The target is a BolA family transcriptional regulator from Gammaproteobacteria, or possibly one domain of it. The site is a mostly helical surface mixing charged and nonpolar side chains, and the binder is a nanobody, numbered sequentially along its chain.

Target sequence: MALMSTERIAMIRERLNRAFAPDALEIIDESAKHAGHASAGGAGHFVVEIVSAAFADKNSIQRHRMIFAALDDIMHSEIHALSIKASTPGETGT

Starting nanobody: DVQLQASGGGSVQAGGSLRLSCVASQNIESFDYMGWYRQVPGSQRERVALIIFDNIIQAGSVEGRFTISRDNAKNSIYLQMNNLKPEDSAVYYCRAYSGYDYWGQGTQVTVSS

Folding the sequences together gives this model.
């Protein structure tokens, strides 16, 4: 419920902050939008929007692998699905 | 058939240093990432540090004290461990990931106060 959602967001935020020192980081728990599925099992669906210079010179596939690696110790237990939008500061126009 | 050989563990007093090595039987650039994990008896294995492309990810508990590095020519990763503390005592495991997990046999690190 809400307690698990808050805790999962905190776990994701801590790992991504540590790994990438992002200029911007938004994490949305979309598990409630998918709660009608019988396979929900306690793991959640998260959307991550992250801006970091660490992604410089990396293509989209490489950026996804970097983010999955940062979350690897919680991917099987806490995250059912992960949607990622990863960019550099230069790509965001900021 | 991937083989990972971890070495460099031992006994050291608090404040000391150790350098762990992990040699892979194949080109390490073929893995998505590699890293070091540790386990004390009765606990789950915890991530210490990993390296993916040019990015290093490490646990906060070892920040500033441990440094992971890679030598592609020697098919190896390393963990330089400085300012060791008794709570760093554990079996340290090398891991390689490429859609499948490969684990080394581990090397014991013992830090006495």
């Amino acid at each position: 419920m809400a307690l698990m959602s808050t805790e999962r967001i905190a776990m994701i935020r801590e790992r991504l902050n540590r790994a990438f020192a992002p200029d911007a980081l938004e994490i949305i728990d979309e598990s409630a939008k998918h709660a009608g599925h019988a396979s929900a099992g306690g793991a959640g669906h998260f959307v991550v929007e992250i801006v970091s210079a660490a992604f410089a010179d990396k293509n989209s596939i490489q950026r996804h692998r970097m983010i999955f690696a940062a979350l690897d110790d919680i991917m099987h237990s806490e995250i059912h699905a992960l949607s990622i939008k990863a960019s550099t500061p230069g790509e965001t126009g900021t | 058939d991937v083989q990972l050989q971890a070495s460099g563990g031992g006994s050291v007093q608090a404040g000391g240093s150790l350098r762990l090595s992990c040699v892979a039987s194949q080109n390490i650039e073929s893995f998505d990432y590699m890293g070091w994990y540790r386990q004390v008896p009765g606990s789950q294995r915890e991530r210490v540090a990993l390296i993916i492309f040019d990015n290093i990810i490490q646990a906060g508990s070892v920040e500033g004290r441990f440094t992971i590095s890679r030598d592609n020519a020697k098919n190896s990763i390393y963990l330089q461990m400085n300012n060791l503390k008794p709570e760093d005592s554990a079996v340290y495991y090398c891991r390689a990931y490429s859609g499948y997990d490969y684990w080394g046999q581990g090397t014991q690190v013992t830090v006495s106060s």

At the start, the nanobody's CDR2 loop covers target Ala19, Phe20, Met66, Ala69 and Ala70, while salt bridges reach target Arg18, Lys58, Arg65, Asp72 and Asp73. All structures and outcomes here are computed predictions, untested by experiment. Each variant is built on, and compared with, the best design so far, called the current lead.

## Variant 1

Q: Is Y33S/F53Y expected to keep, gain or lose binding to the target?

A: It is likely to gain binding, and becomes the current lead. In CDR1, Ser33 gives up tyrosine's hydrogen bond to target Asp72 and only grazes Ala69. In CDR2, Tyr53 keeps target Lys58 and Met66 but leaves Gln62 and Arg65. Binder Ile52 gains target Phe20 and Ala70, so better seating may outweigh the losses, which include binder Asp54's salt bridge. Neither replacement can be credited alone.

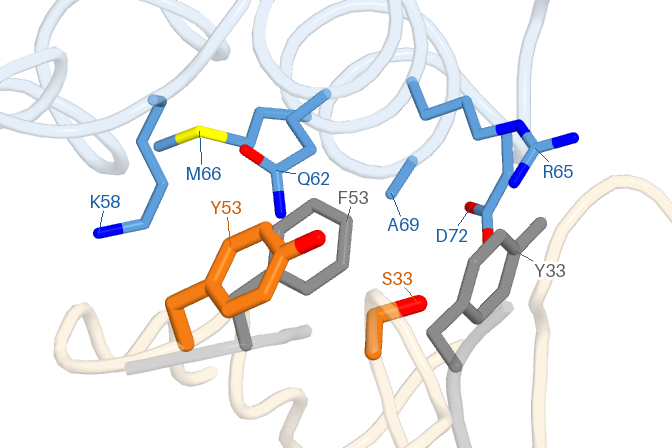
Y33S/F53Y, with old side chains gray, new ones orange, and target residues, including Lys58, Met66, Ala69 and Asp72, blue. The close-ups each come from a single predicted structure, whose polar contacts are dashed; the text goes by what most predictions agree on, which may be fewer bonds.

## Variant 2

Q: Does G99D strengthen or weaken the predicted complex?

A: It weakens it. Gly99 in CDR3 only brushes target Arg65, whereas aspartate forms a salt bridge with it. However, binder Ser98 loses its backbone hydrogen bond to that arginine, and Ile52 leaves target Phe20. The new charge pair apparently costs more than it brings.

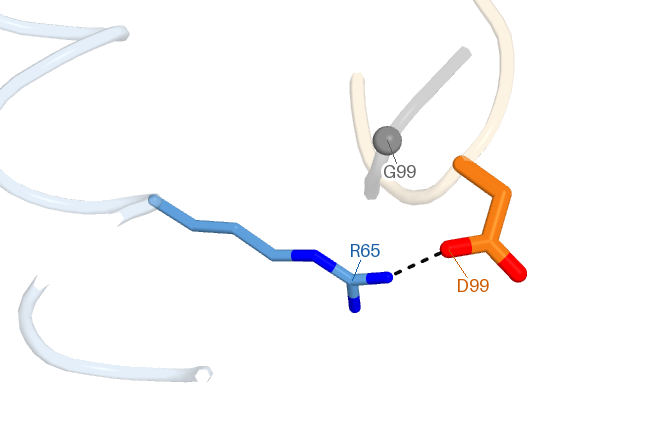
G99D beside target Arg65.

## Variant 3

Q: Would you expect R95L to loosen the binder's hold?

A: Yes, the predicted hold loosens greatly. Arg95 in CDR3 forms a salt bridge with target Asp72, and with leucine the binder cannot be placed reliably. A nonpolar side chain probably leaves that carboxylate short of a partner.

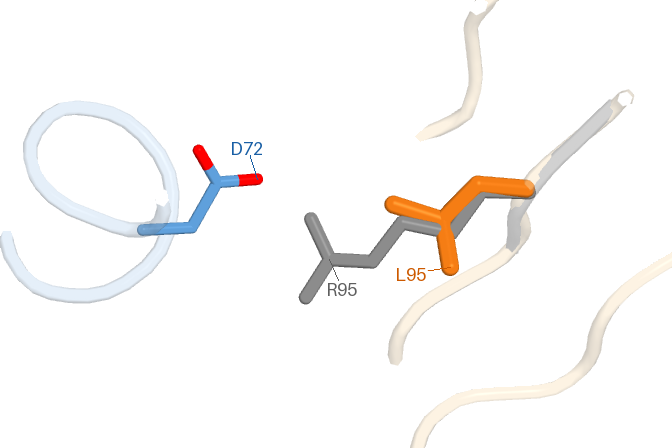
R95L laid onto the earlier pose, with target Asp72.

## Variant 4

Q: Is D32M/S98E likely to keep, gain or lose binding?

A: It is predicted to lose heavily, with no dependable binding position. Both original residues engage target Arg65, Asp32 by a salt bridge and Ser98 through its backbone. Moving the negative charge from CDR1 to CDR3 may spoil this arrangement, though either replacement could be responsible.

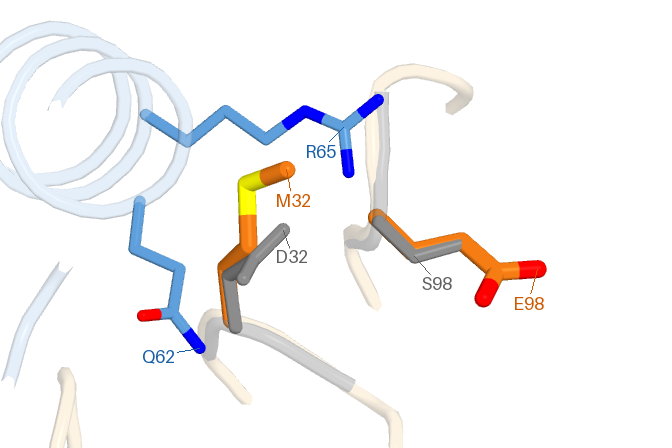
D32M/S98E laid onto the earlier pose, with target Gln62 and Arg65.

## Variant 5

Q: Does L50I make the modelled complex stronger or weaker?

A: Stronger, and it becomes the current lead. Leu50 in CDR2 grazes target Ala69 and Asp72, and isoleucine grazes only Ala69. Binder Tyr97 now packs against that alanine, so the differently branched side chain may help indirectly.

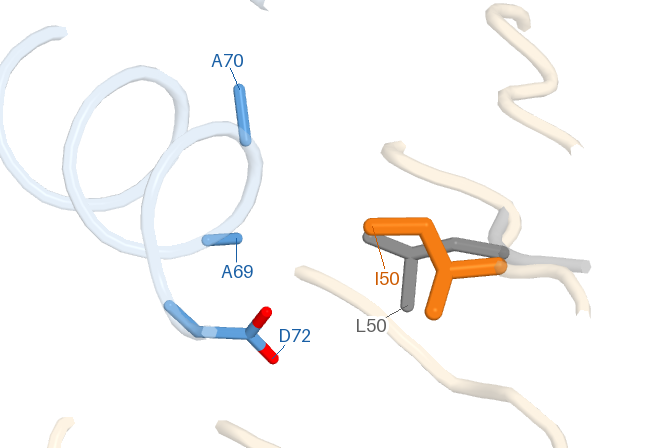
L50I near target Ala69, Ala70 and Asp72.

## Variant 6

Q: Would you expect I50L/G99S to loosen the hold on the target?

A: Yes, sharply, in the prediction. Leu50 still skims target Ala69, but Ser99 has no stable contact. Binder Tyr97 leaves target Ala69, and Ser98 loses its backbone bond to target Arg65. Undoing the previous gain and stiffening a glycine position may both contribute.

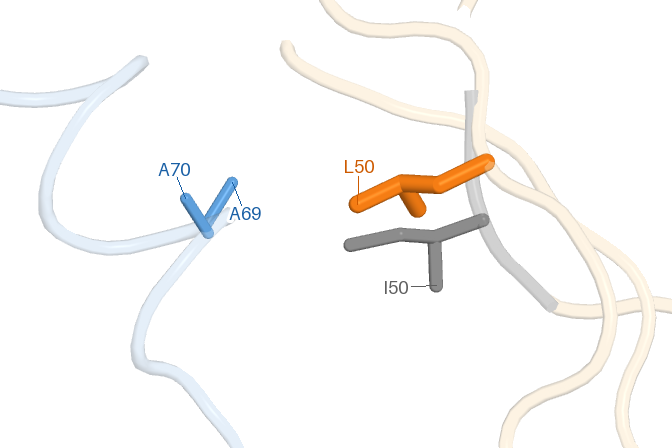
I50L near target Ala69 and Ala70.

## Variant 7

Q: Should I50V/Y53N keep, gain or lose binding?

A: It is expected to lose a great deal. The shorter Val50 no longer reaches the target consistently. Asn53 keeps target Met66 and hydrogen-bonds to the backbone of Ala54, but leaves Lys58. Binder Arg95 and Tyr97 also lose packing, suggesting that new polar contacts cannot make up for the missing bulk.

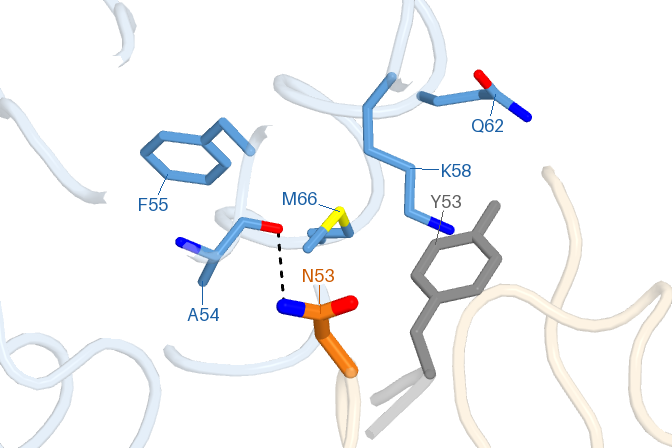
Y53N with target Ala54, Lys58 and Met66.

## Variant 8

Q: Does I52D/I57M strengthen or weaken the complex?

A: It is predicted to weaken it severely, leaving the binder's placement uncertain. Ile52 rests on target Phe20, Met66, Ala69 and Ala70, and Ile57 on target Ala19 and Ala70. Burying aspartate in that nonpolar patch is a plausible cause, although methionine's effect is not isolated.

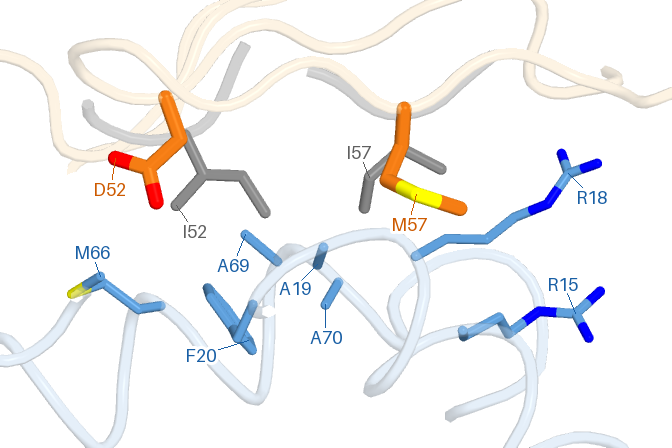
I52D/I57M laid onto the earlier pose, with target Ala19, Phe20, Met66, Ala69 and Ala70.

## Variant 9

Q: Would you expect S98N to loosen the binder's grip?

A: No, the predicted grip tightens, and this becomes the current lead. Asn98 makes the same backbone hydrogen bond to target Arg65 as serine, while binder Tyr97 loses its packing on target Ala69. These contacts do not explain the gain.

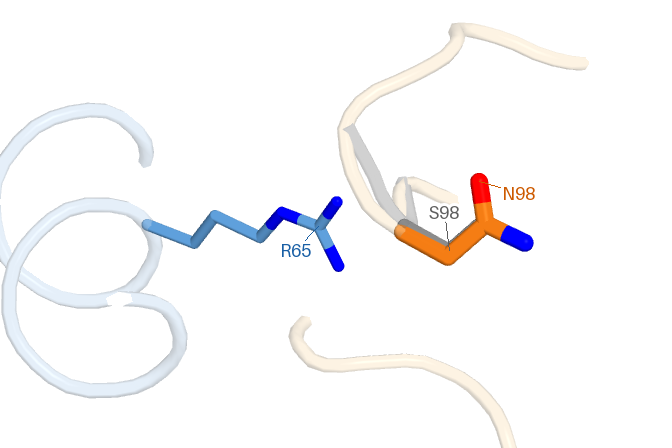
S98N beside target Arg65.

## Variant 10

Q: Is D32P expected to keep, gain or lose binding?

A: A large loss is likely. Asp32 packs against target Arg65 and pairs with its charge, whereas proline makes no lasting contact and the binder docks differently. The missing charge, a constrained CDR1 backbone, or both could be the cause.

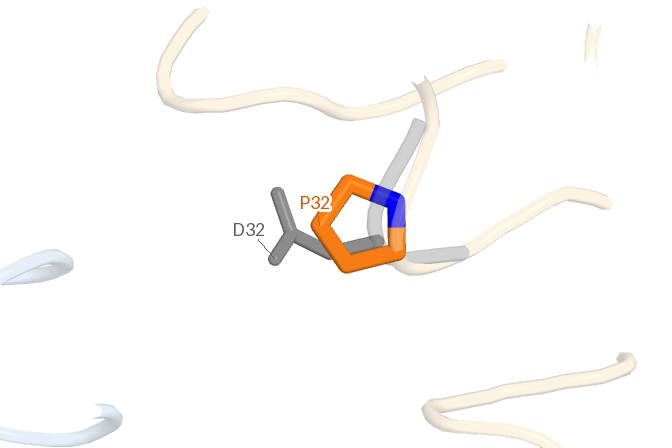
D32P, with the old binder laid onto the new pose and no target residue close enough to draw.

## Variant 11

Q: Does I57V/Q58Y strengthen or weaken the modelled complex?

A: It strengthens it, giving the next current lead. In CDR2, Val57 keeps isoleucine's contact with target Ala19 and trades Ala70 for Arg18. Tyr58 retains glutamine's backbone hydrogen bond to target Arg18. A closer fit against that helix may help, but the two replacements are not separated.

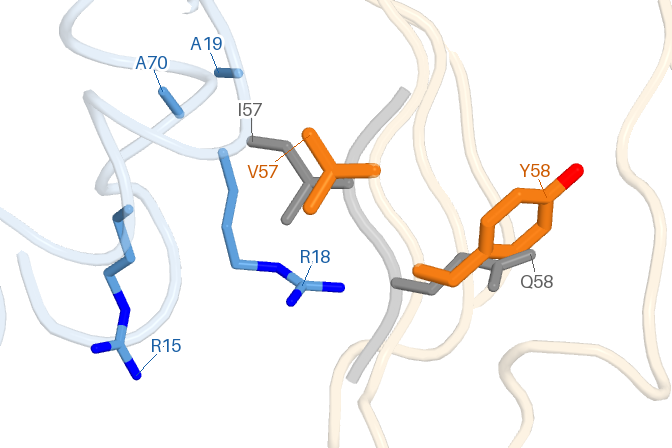
I57V/Q58Y with target Arg18, Ala19 and Ala70.

## Variant 12

Q: Would you expect S33G/Y97K to loosen the hold?

A: Yes, the predicted hold is far looser, with no trustworthy docking. In the current lead, Ser33 just brushes target Ala69, while Tyr97 packs on target Arg65 and Ala69. Lysine would put a positive charge near that arginine, and glycine may also make CDR1 too flexible.

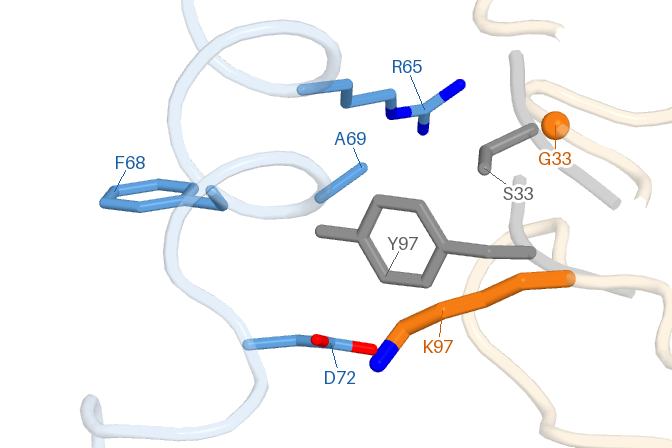
S33G/Y97K with target Arg65, Phe68, Ala69 and Asp72.

## Variant 13

Q: Is N98P likely to keep, gain or lose binding?

A: It is predicted to lose substantially. Proline packs on target Arg65 but lacks asparagine's backbone hydrogen bond, perhaps because its ring reshapes the loop. Binder Tyr53 also loses a hydrogen bond that the current lead makes to target Gln62, and binder Asn55 leaves target Phe20.

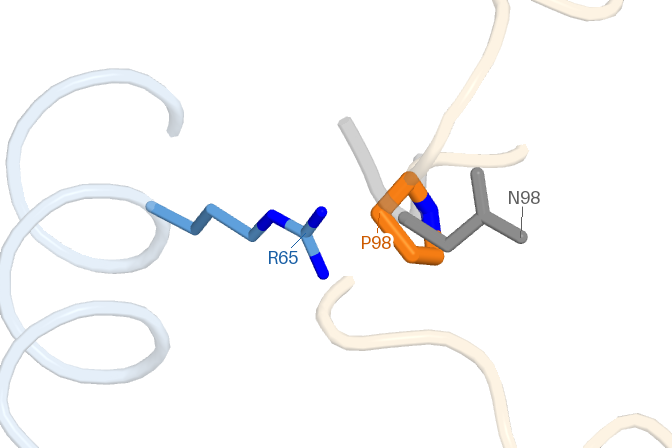
N98P beside target Arg65.

## Variant 14

Q: Does S33W/V57Y strengthen or weaken the complex?

A: It weakens the predicted complex greatly, and the binder shifts to another pose. Trp33 leaves target Ala69 for Ala21 and the backbone of Asn17. Tyr57 leaves target Arg18 and Ala19 for Ala53 and Ala54. One or both large rings may not fit the original arrangement.

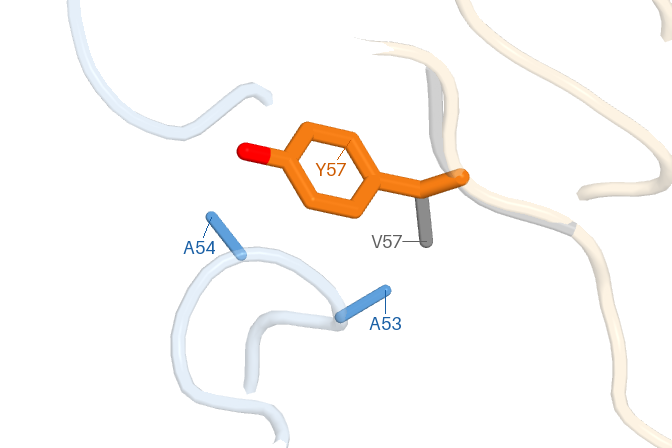
V57Y with target Ala53 and Ala54, the old binder laid onto the new pose.

## Variant 15

Q: Would you expect S33L/N55D to loosen the binder's hold?

A: Yes, markedly, and the prediction settles on no reliable placement. Ser33 lies at the edge of target Ala69, and Asn55 in CDR2 packs on target Phe20. A carboxylate beside that ring is probably unfavorable, but leucine may share the blame.

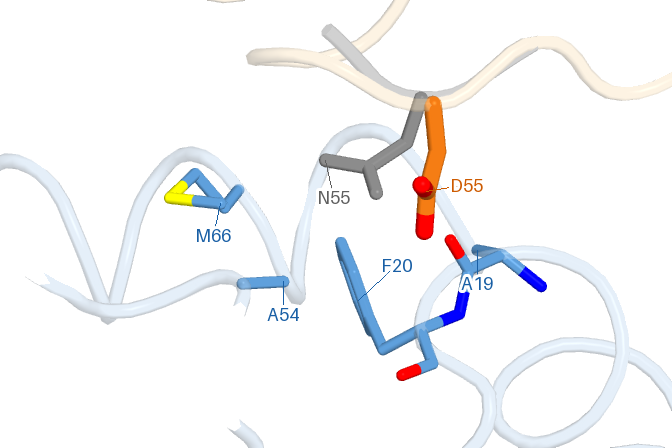
N55D laid onto the earlier pose, with target Ala19, Phe20, Ala54 and Met66.

## Variant 16

Q: Should I52W keep, gain or lose binding?

A: A severe loss is expected, and the binder's position becomes uncertain. Tryptophan is hydrophobic like isoleucine, but presumably too large for the space among target Phe20, Met66, Ala69 and Ala70.

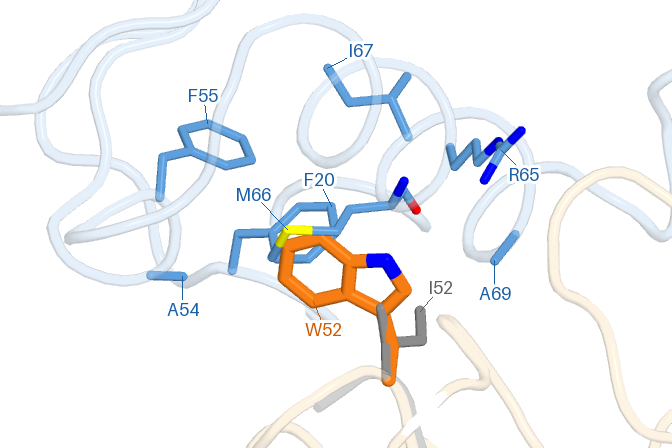
I52W laid onto the earlier pose, with target Phe20, Arg65, Met66 and Ala69.

## Variant 17

Q: Does I52P/N55D make the predicted complex stronger or weaker?

A: Much weaker, with no convincing binding position. Both original residues pack on target Phe20. Proline could distort CDR2 and underfill isoleucine's space, while aspartate again brings charge to a nonpolar surface. Their effects cannot be told apart.

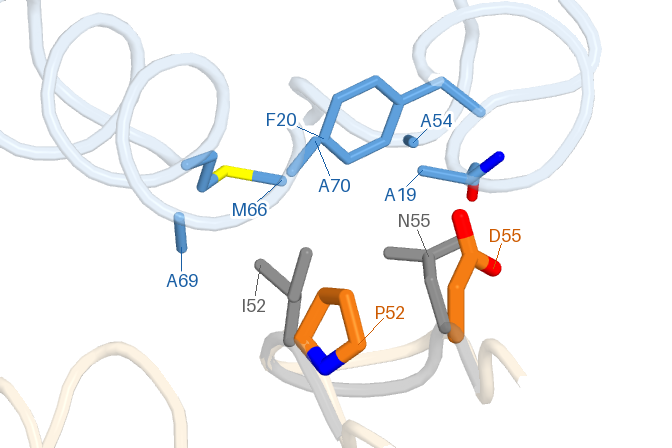
I52P/N55D laid onto the earlier pose, with target Phe20, Met66, Ala69 and Ala70.

## Variant 18

Q: Would you expect Y58D/Y97N to loosen the grip on the target?

A: Yes, the modelled grip loosens a great deal. Asp58 keeps the backbone bond to target Arg18, but Asn97 loses tyrosine's packing on target Arg65 and Ala69. Binder Tyr53 also loses its bond to target Gln62. The missing ring at 97 is a plausible, though not isolated, cause.

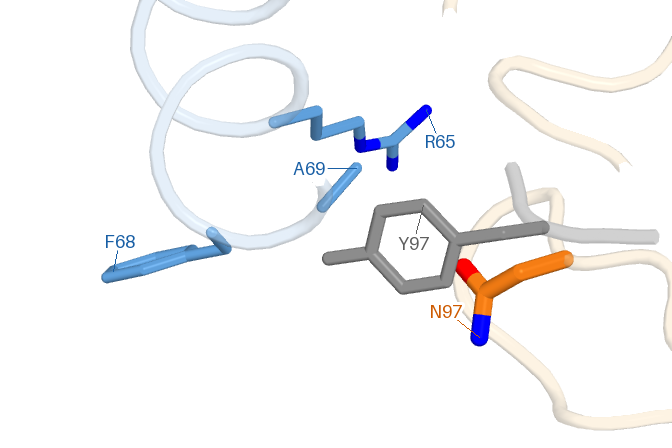
Y97N with target Arg65, Phe68 and Ala69.

## Variant 19

Q: Is Y58Q/N98S expected to keep, gain or lose binding?

A: It is likely to lose binding. Both restored starting residues keep their backbone hydrogen bonds, to target Arg18 and Arg65 respectively, yet binder Tyr53's bond to target Gln62 disappears. Tyr58, Asn98 or both may therefore help position the binder.

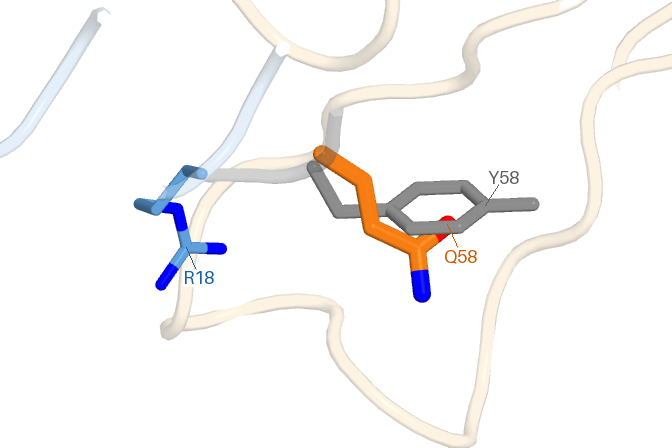
Y58Q beside target Arg18.

## The resulting design

The best design overall is variant 11, which carries Y33S/L50I/F53Y/I57V/Q58Y/S98N. It is predicted to bind far better than the start, with a confidently modelled interface.

Final nanobody: DVQLQASGGGSVQAGGSLRLSCVASQNIESFDSMGWYRQVPGSQRERVAIIIYDNIVYAGSVEGRFTISRDNAKNSIYLQMNNLKPEDSAVYYCRAYNGYDYWGQGTQVTVSS

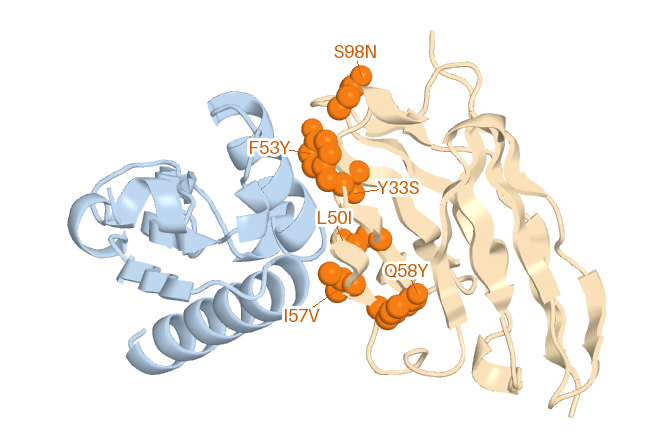
The final complex, with the target pale blue, the binder pale orange, and side chains that differ from the start as orange spheres.

## What this target favors

The predictions favor a medium-sized hydrophobic side chain, isoleucine, at binder position 52, against target Phe20, Met66, Ala69 and Ala70. Around it they favor binder Ile50, Tyr53, neutral Asn55 and compact Val57, with a small Ser33, although of these only Ile50 is tested alone.

Two charged target residues appear to anchor the interface. Target Asp72 pairs with binder Arg95, supported by framework Tyr37 and Arg47. Target Arg65 takes a salt bridge from binder Asp32, aromatic packing from Tyr97 and a backbone hydrogen bond from Asn98. At the edge, target Arg18 meets binder Glu63 and the backbone of Tyr58.

The predictions disfavor removing the charge at binder position 95, proline at 32 or 98, tryptophan at 52, and replacing Gly99, even to add a salt bridge. With less certainty, since these replacements come in pairs, they also disfavor acidic residues at 52 or 55 and losing the rings at 53 or 97.